# Designing a Minibinder for a YCII-Related Domain

Our target is a YCII-related domain-containing protein from bacteria, and our binder is a minibinder of 82 residues.

Target sequence: MYVAIFFQDLPGTAARRQAVVSEHRKYMEARSSQVLAAGATFTDDGKAVKGGSYVISVASMEEARAFVDNDPFTKAGLRAFVTIQPWIKAVFDGQFNIPTDDSPLYASSVA

Starting binder sequence: MKKILDKLEKIIHREQKKDYNSLDIRIAFLLFEKFYDISEAGLEEEYDEEDVVEEILEEAKEQLEDYDEEIAQKVKDELFSN

Backbone model:
């Protein structure tokens, strides 16, 4: 199943983030086969990191929670809050993956 | 305002052990943002901390559909406890 994850970080944590960024990058690299997308989010002026968002492939919501728990950025206390929700890959990398009619979508659907 | 920011960060990290997006966390984050902005602007002497907390709790009541007075009071009590 896919899970979308959004992070809002505490302001004033740039030095804390920099101290663990190498560990975080290694964590994400080791798991890149299950990461559909990941990136940092920024303030509107592009000058400061505000948090990030991931879309990952996992077997359960418990596994998605563990992915967040074990992230070095989480362990360093950067995250103010995190949203973790099932996600449907409707459009990805320019590919349309859902019906064009009004058929219902189900986040827990397995192909 | 460093003491209140430290207490707010403590609340956030403590509650994250249970739920990454509880009402406690979202209230504490709204408060953190406001006090952080005051501190960065150097305006600590122009603000009463209790008045700021009451203002932000009123805004949270308007913004958050799951706002709960008991949780808000719990956060407030922790910020001003000895």
């Amino acid at each position: 199943m896919y899970v979308a994850i959004f992070f809002q970080d505490l302001p004033g944590t740039a030095a804390r983030r920099q101290a663990v960024v190498s560990e975080h990058r290694k964590y994400m690299e080791a798991r890149s086969s299950q990461v559909l997308a990941a990136g940092a989010t920024f303030t509107d002026d592009g000058k400061a990191v505000k948090g990030g968002s991931y879309v990952i492939s996992v077997a359960s919501m418990e596994e998605a929670r563990a992915f967040v728990d074990n992230d070095p950025f989480t362990k360093a206390g950067l995250r103010a809050f995190v949203t973790i929700q099932p996600w449907i890959k409707a459009v990805f990398d320019g590919q349309f993956n859902i019906p064009t009619d009004d058929s219902p979508l189900y986040a827990s659907s397995v192909a | 305002m460093k003491k209140i920011l430290d207490k707010l960060e403590k609340i956030i990290h403590r509650e994250q052990k249970k739920d990454y997006n509880s009402l406690d966390i979202r209230i504490a984050f709204l408060l953190f943002e406001k006090f952080y902005d005051i501190s960065e602007a150097g305006l600590e002497e122009e603000y009463d901390e209790e008045d700021v907390v009451e203002e932000i709790l009123e805004e949270a009541k308007e913004q958050l559909e799951d706002y709960d007075e008991e949780i808000a009071q719990k956060v407030k009590d922790e910020l001003f406890s000895n």

Nothing here has been tested at the bench: the structures are computed, and so is every verdict on binding.

## Candidate 1: F32→I

We begin in the binder's second helix, with the mutation F32→I. With isoleucine in place, the binder is predicted to bind the target less readily, and the drop is a plain one.

In the starting design, F32 rests against L10 and P11, two residues in a loop of the target. I32 still reaches both, so the list of contacts doesn't change. What changes is the side chain itself: a flat aromatic ring gives way to a smaller, branched aliphatic group. Perhaps the smaller group simply covers less of that loop. The starting design remains the current lead, with F32 in place.

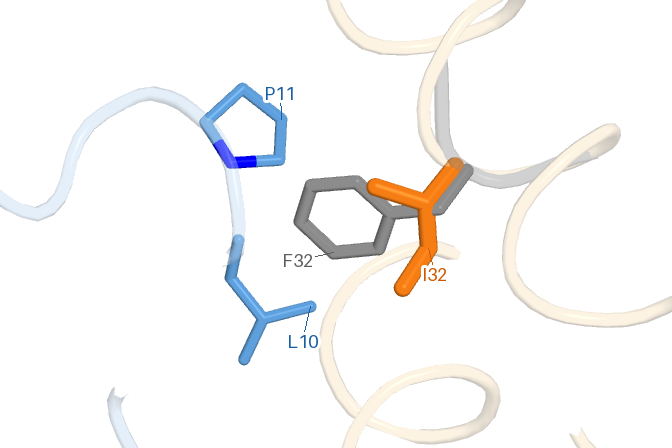
Close-up of F32→I, with the old side chain in gray, the new one in orange and the target's L10 and P11 in blue. Throughout, dashed lines are the polar contacts of just the one model drawn; the text counts only contacts that most of the models share.

## Candidate 2: E9→D

Now we move to the binder's first helix, and the mutation is E9→D. It seems that this swap, when placed in the current lead, is unfavorable to binding; the model predicts a plain loss.

E9 does two jobs in the lead. It forms a salt bridge with the target's R16, and it lies against the target's L10. Aspartate carries the same negative charge on a side chain one carbon shorter. D9 keeps the salt bridge but loses the contact with L10, so the likely cost is reach rather than charge. The lead keeps E9.

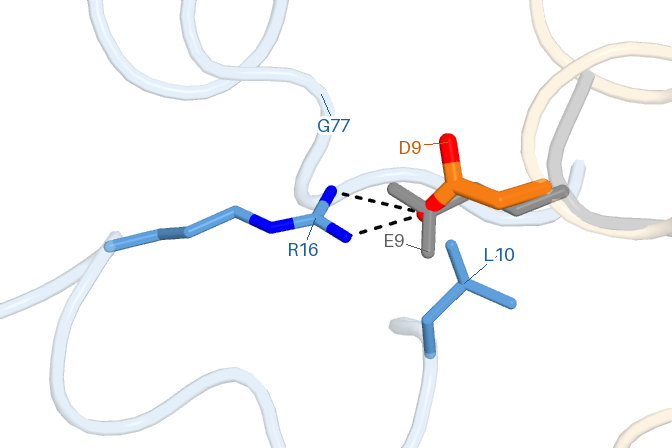
Close-up of E9→D, with the target's L10, R16 and G77 drawn.

## Candidate 3: E9→L

Same position, different chemistry: E9→L. What this mutation does to predicted binding is weaken it, again plainly.

Here the trade runs the other way. L9 keeps the contact with the target's L10, as a greasy side chain might, but it has no charge to offer R16, and the salt bridge is gone. One turn along the helix, the binder's H13 also loses its packing against the target's G77. The missing charge is a reasonable explanation, though the change around H13 may contribute too. E9 stays in the lead.

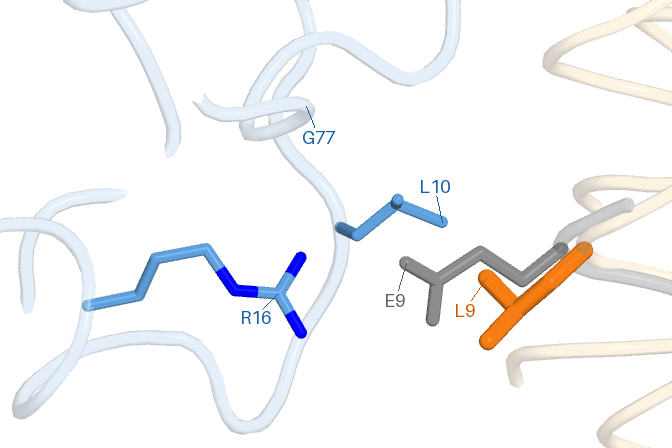
Close-up of E9→L, with the target's L10, R16 and G77 drawn.

## Candidate 4: E9→Q

One more question for this position: what if we keep the size and remove only the charge? That is E9→Q. Under this variant, interaction with the target is predicted to be disfavoured, once more by a plain margin.

Glutamine is nearly the same shape as glutamate, but neutral. Q9 still lies against the target's L10, while the salt bridge with R16 disappears. Because so little else differs, this candidate makes the cleanest case that the negative charge itself matters here. The lead is still the starting design.

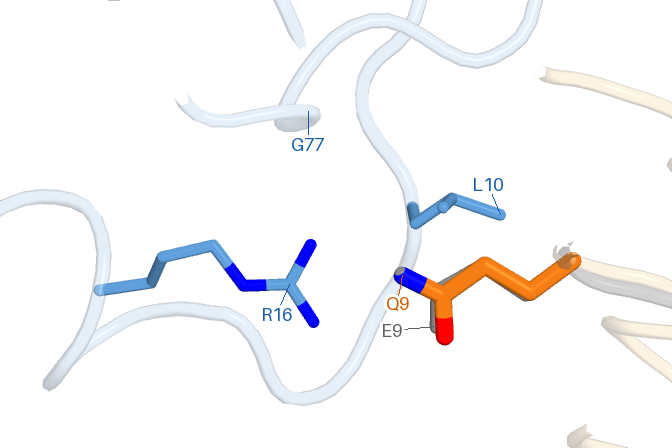
Close-up of E9→Q, with the target's L10, R16 and G77 drawn.

## Candidate 5: F29→Y

Back to the second helix, for the mutation F29→Y. What it produces, where the target is concerned, is tighter predicted binding, and the gain is plain.

F29 packs against three target residues: Q8, A80 and F81. Tyrosine is phenylalanine plus a hydroxyl group, and Y29 holds all three of those contacts while adding a hydrogen bond to Q8. The surface here is mixed, with a greasy part and a polar neighbor, and a ring with a polar tip plausibly serves both. Y29 is carried forward, so the current lead is now the starting design with F29→Y.

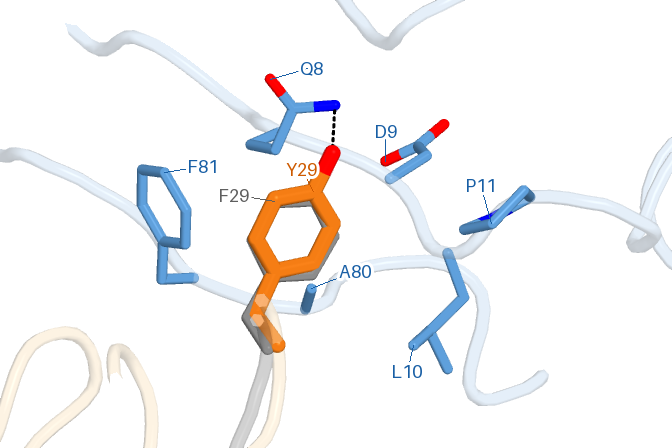
Close-up of F29→Y, with the target's Q8, D9, L10, P11, A80 and F81 drawn.

## Candidate 6: E9→D

With Y29 in the lead, E9→D comes round again. Given the aspartate, the binder is once more predicted to bind the target less readily, and plainly so.

The glutamate in this lead still pairs with the target's R16 and rests on L10. This time D9 makes only marginal contact with either one; even the salt bridge is missing from the model. The shorter side chain is again the natural suspect. The lead keeps both E9 and Y29.

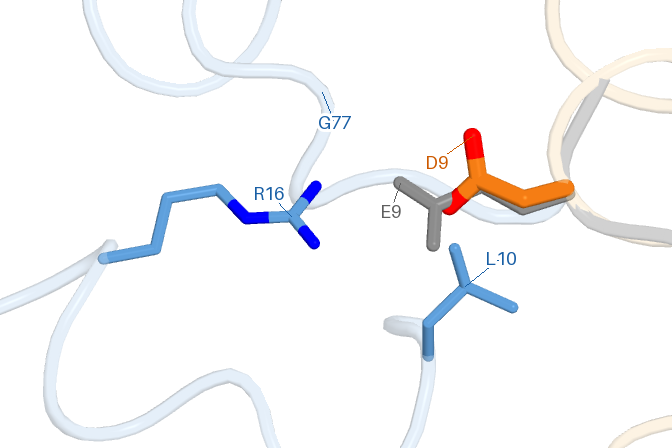
Close-up of E9→D in the lead carrying Y29, with the target's L10, R16 and G77 drawn.

## Candidate 7: I12→M

We stay in the first helix for I12→M. It seems that methionine, when placed in the current lead, is strongly unfavorable to binding: the predicted loss is large.

I12 packs against the target's A80. M12 keeps that contact and adds one with L10, so at its own position nothing appears to be lost. The damage shows up nearby. The side chain of the binder's Q16 gives up its hydrogen bonds to the backbone of the target's R79 and A80. There are new bonds as well, from H13 to the backbone of R79 and from N21 to T83, but they don't rescue the prediction. A longer, more flexible side chain may be disturbing its neighbors. I12 stays.

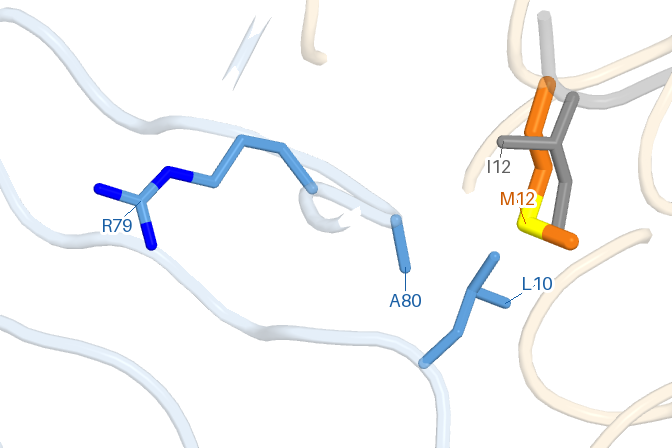
Close-up of I12→M, with the target's L10, R79 and A80 drawn.

## Candidate 8: D19→N

Next is the binder's loop between the two helices, and the mutation D19→N. What it does to predicted binding is leave it about as it is.

D19 sits at the edge of the interface, only just within reach of the target's R65. Asparagine is close to the same size but neutral, and N19 has the same marginal contact. You might expect a negative charge near an arginine to count for something, but at this distance it seems to matter little. With no clear gain, the mutation isn't carried forward, and the lead keeps D19.

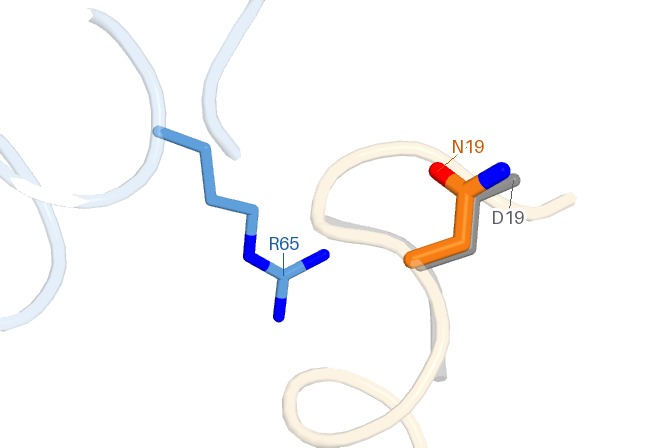
Close-up of D19→N, with the target's R65 drawn.

## Candidate 9: Y20→R

One residue further along the loop, we try Y20→R. Under this variant, interaction with the target is predicted to be heavily disfavoured.

Look at how much Y20 does. It packs against R65, V68, D69, T74 and V82 of the target, hydrogen-bonds to D69, and shares a backbone-to-backbone hydrogen bond with V82. R20 keeps the backbone bond and gains a salt bridge with D69, but of all that packing only the contact with R65 survives, and R65 carries the same positive charge. Nearby, the backbone of Q16 loses its hydrogen bond to R65, while N21 now packs on F81. One salt bridge probably can't repay the loss of a well-buried aromatic ring. Y20 stays.

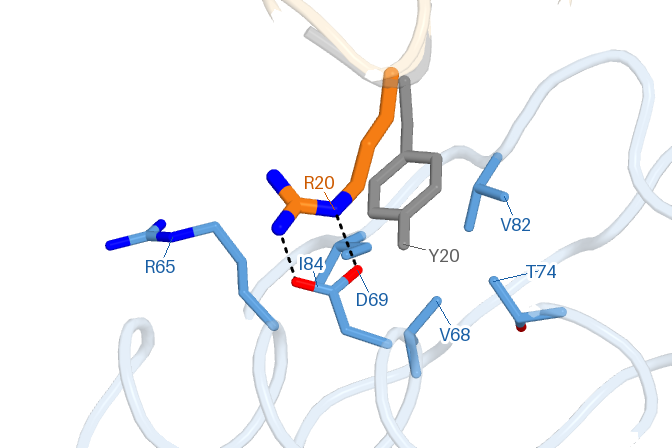
Close-up of Y20→R, with the target's R65, V68, D69, T74, V82 and I84 drawn.

## Candidate 10: F32→Y

We return to the second helix and the residue we started with, now as F32→Y. What this mutation produces, where the target is concerned, is essentially unaltered predicted binding.

Y32 packs on the target's L10 and P11, just as F32 does. The extra hydroxyl finds no listed partner, so it appears to be tolerated rather than useful. Set this beside the isoleucine at the same position: tyrosine keeps the aromatic ring and holds level, while isoleucine loses the ring and falls behind. The lead keeps F32.

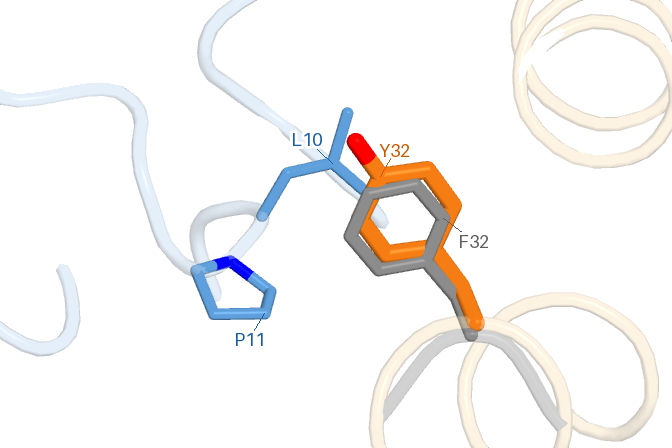
Close-up of F32→Y, with the target's L10 and P11 drawn.

## Candidate 11: Y29→R

Now we probe the tyrosine that the lead has acquired, with Y29→R. Carrying this arginine, the binder is predicted to bind the target far less readily.

The lead's Y29 packs on Q8, A80 and F81 and hydrogen-bonds to Q8. For R29, the model can't settle on a trustworthy placement of the binder, so there are no new contacts to read. A plausible reason is that a long, charged side chain is a poor replacement for a ring resting on A80 and F81. Y29 stays.

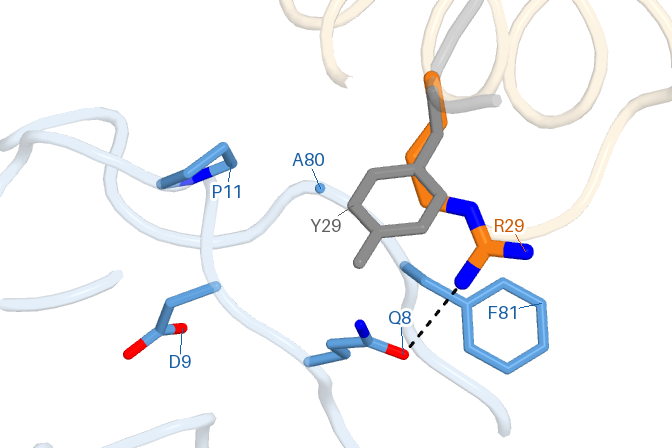
Close-up of Y29→R, with the target's Q8, D9, P11, A80 and F81 drawn.

## Candidate 12: Y29→L

The same position again, this time with a greasy side chain: Y29→L. It seems that leucine, when placed in the current lead, is unfavorable to binding, with a plain predicted loss.

L29 still packs on the target's A80 and F81, but it loses both the packing on Q8 and the hydrogen bond to it. The binder's E33 forms a hydrogen bond to Q8 instead, which doesn't make up the difference. Greasiness alone seems not to be enough here; the ring and its hydroxyl are both missing. The lead keeps Y29.

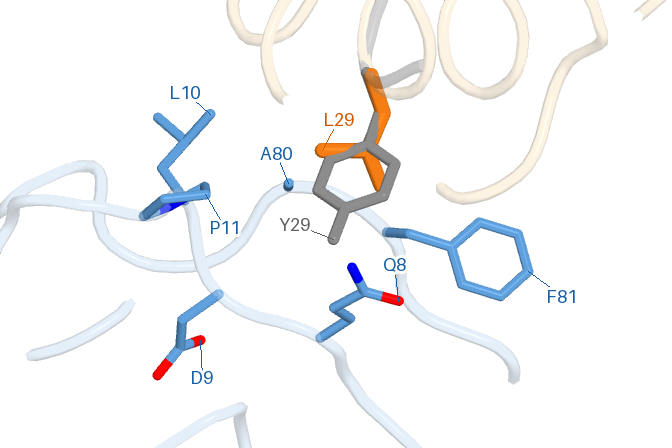
Close-up of Y29→L, with the target's Q8, D9, L10, P11, A80 and F81 drawn.

## Candidate 13: H13→F

In the first helix, the mutation is H13→F. What it does to predicted binding is weaken it, and by a large margin.

H13 packs against the target's G77, and its side chain hydrogen-bonds to that glycine's backbone. F13 keeps the packing and picks up L10 as well, but phenylalanine has no polar group with which to make the hydrogen bond. Losing that bond is the likeliest cost, since the greasy contact actually grows. H13 stays.

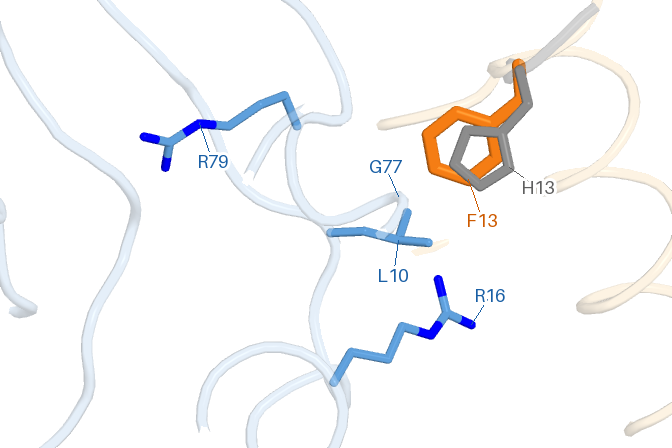
Close-up of H13→F, with the target's L10, R16, G77 and R79 drawn.

## Candidate 14: N21→D

Back in the loop, beside Y20, we have N21→D. Under this variant, interaction with the target is predicted to be favoured, by a plain margin.

N21 lies at the fringe of the interface, grazing the target's F81, V82 and T83. D21 grazes the same three residues. The mutation swaps a neutral side chain for a negative one of similar size, yet no new partner appears, so the contacts don't explain the gain. D21 is carried forward, and the current lead now has both Y29 and D21.

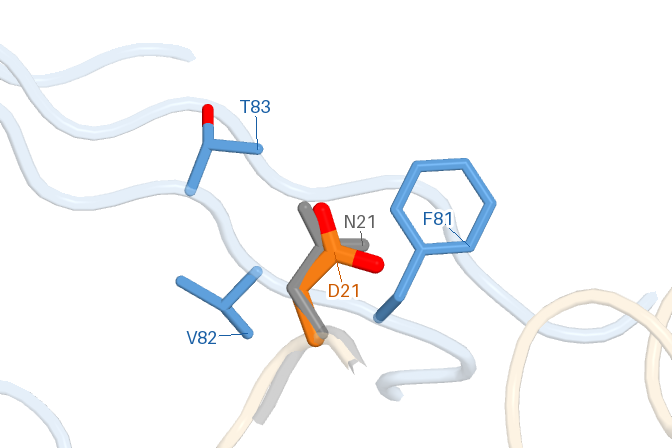
Close-up of N21→D, with the target's F81, V82 and T83 drawn.

## Candidate 15: E9→D

E9→D gets another hearing, in the lead with Y29 and D21. What it produces, where the target is concerned, is much weaker predicted binding.

D9 holds the salt bridge with the target's R16 but loses the packing on L10, the same pattern we saw in the starting design. The shorter reach fits again, though it doesn't tell us why the loss is larger in this background. The lead keeps E9.

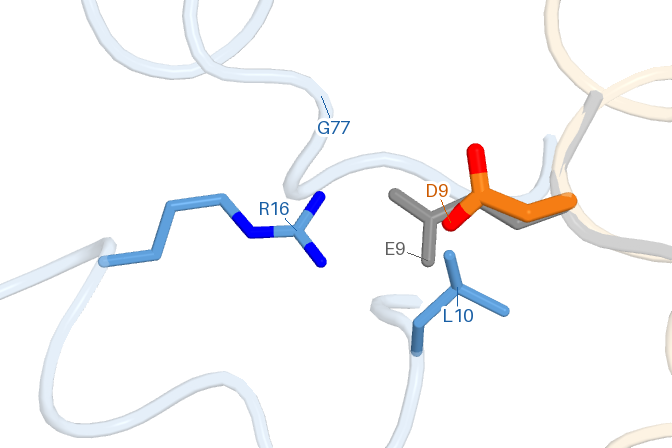
Close-up of E9→D in the lead carrying Y29 and D21, with the target's L10, R16 and G77 drawn.

## Candidate 16: K18→P

Our mutation here is K18→P, in the first helix. With proline in place, the binder is predicted to bind the target far less readily.

K18 itself does little at the interface, making only slight contact with the target's R65. For P18, the model again gives no placement we can rely on. Proline is a poor fit inside a helix, so the harm may come from disturbing the helix that carries E9, I12, H13 and Q16, rather than from losing the lysine. K18 stays.

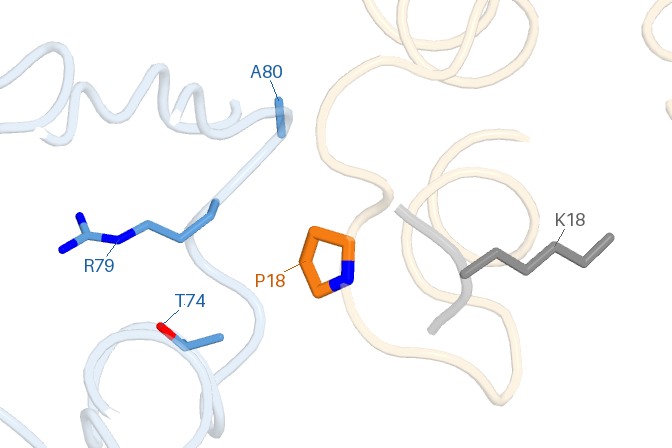
Close-up of K18→P, with the variant laid onto the earlier design's pose and the target's T74, R79 and A80 drawn.

## Where we end up

The best design overall is the starting binder with two mutations, F29→Y and N21→D. It is predicted to bind far better than the start, and the model is confident of its interface.

Final binder sequence: MKKILDKLEKIIHREQKKDYDSLDIRIAYLLFEKFYDISEAGLEEEYDEEDVVEEILEEAKEQLEDYDEEIAQKVKDELFSN

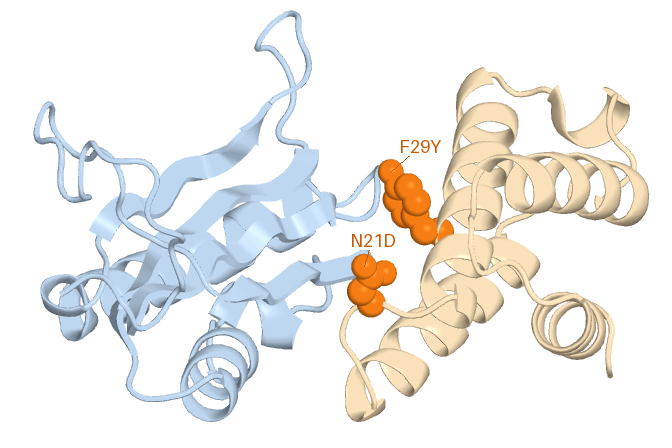
The whole final complex, with the target in pale blue, the binder in pale orange and the side chains that differ from the start as orange spheres.

## What this target wants from a binder

Start with position 9, facing the target's R16 and L10. The predictions favor a side chain that is both negative and long enough: glutamine and leucine lose the charge, aspartate loses reach, and all of them fall behind glutamate.

At position 13, they favor a polar side chain that can hydrogen-bond to the backbone of G77; added grease doesn't compensate. At position 12, they favor compact isoleucine against A80 over longer methionine.

Position 20 wants a large aromatic side chain, packed among R65, V68, D69, T74 and V82, and arginine is best avoided. Position 29 wants an aromatic ring too, preferably tyrosine, which can also bond to Q8; leucine and especially arginine do worse. Position 32, against L10 and P11, accepts phenylalanine or tyrosine but not isoleucine.

At the edges, position 19 seems indifferent to charge, while position 21 favors aspartate for reasons the contacts don't show. Proline at position 18 is one to avoid, probably for the helix's sake.

Q16, I25 and Y36 also touch the target in the final model, but no mutation tests them, so their importance remains an open question.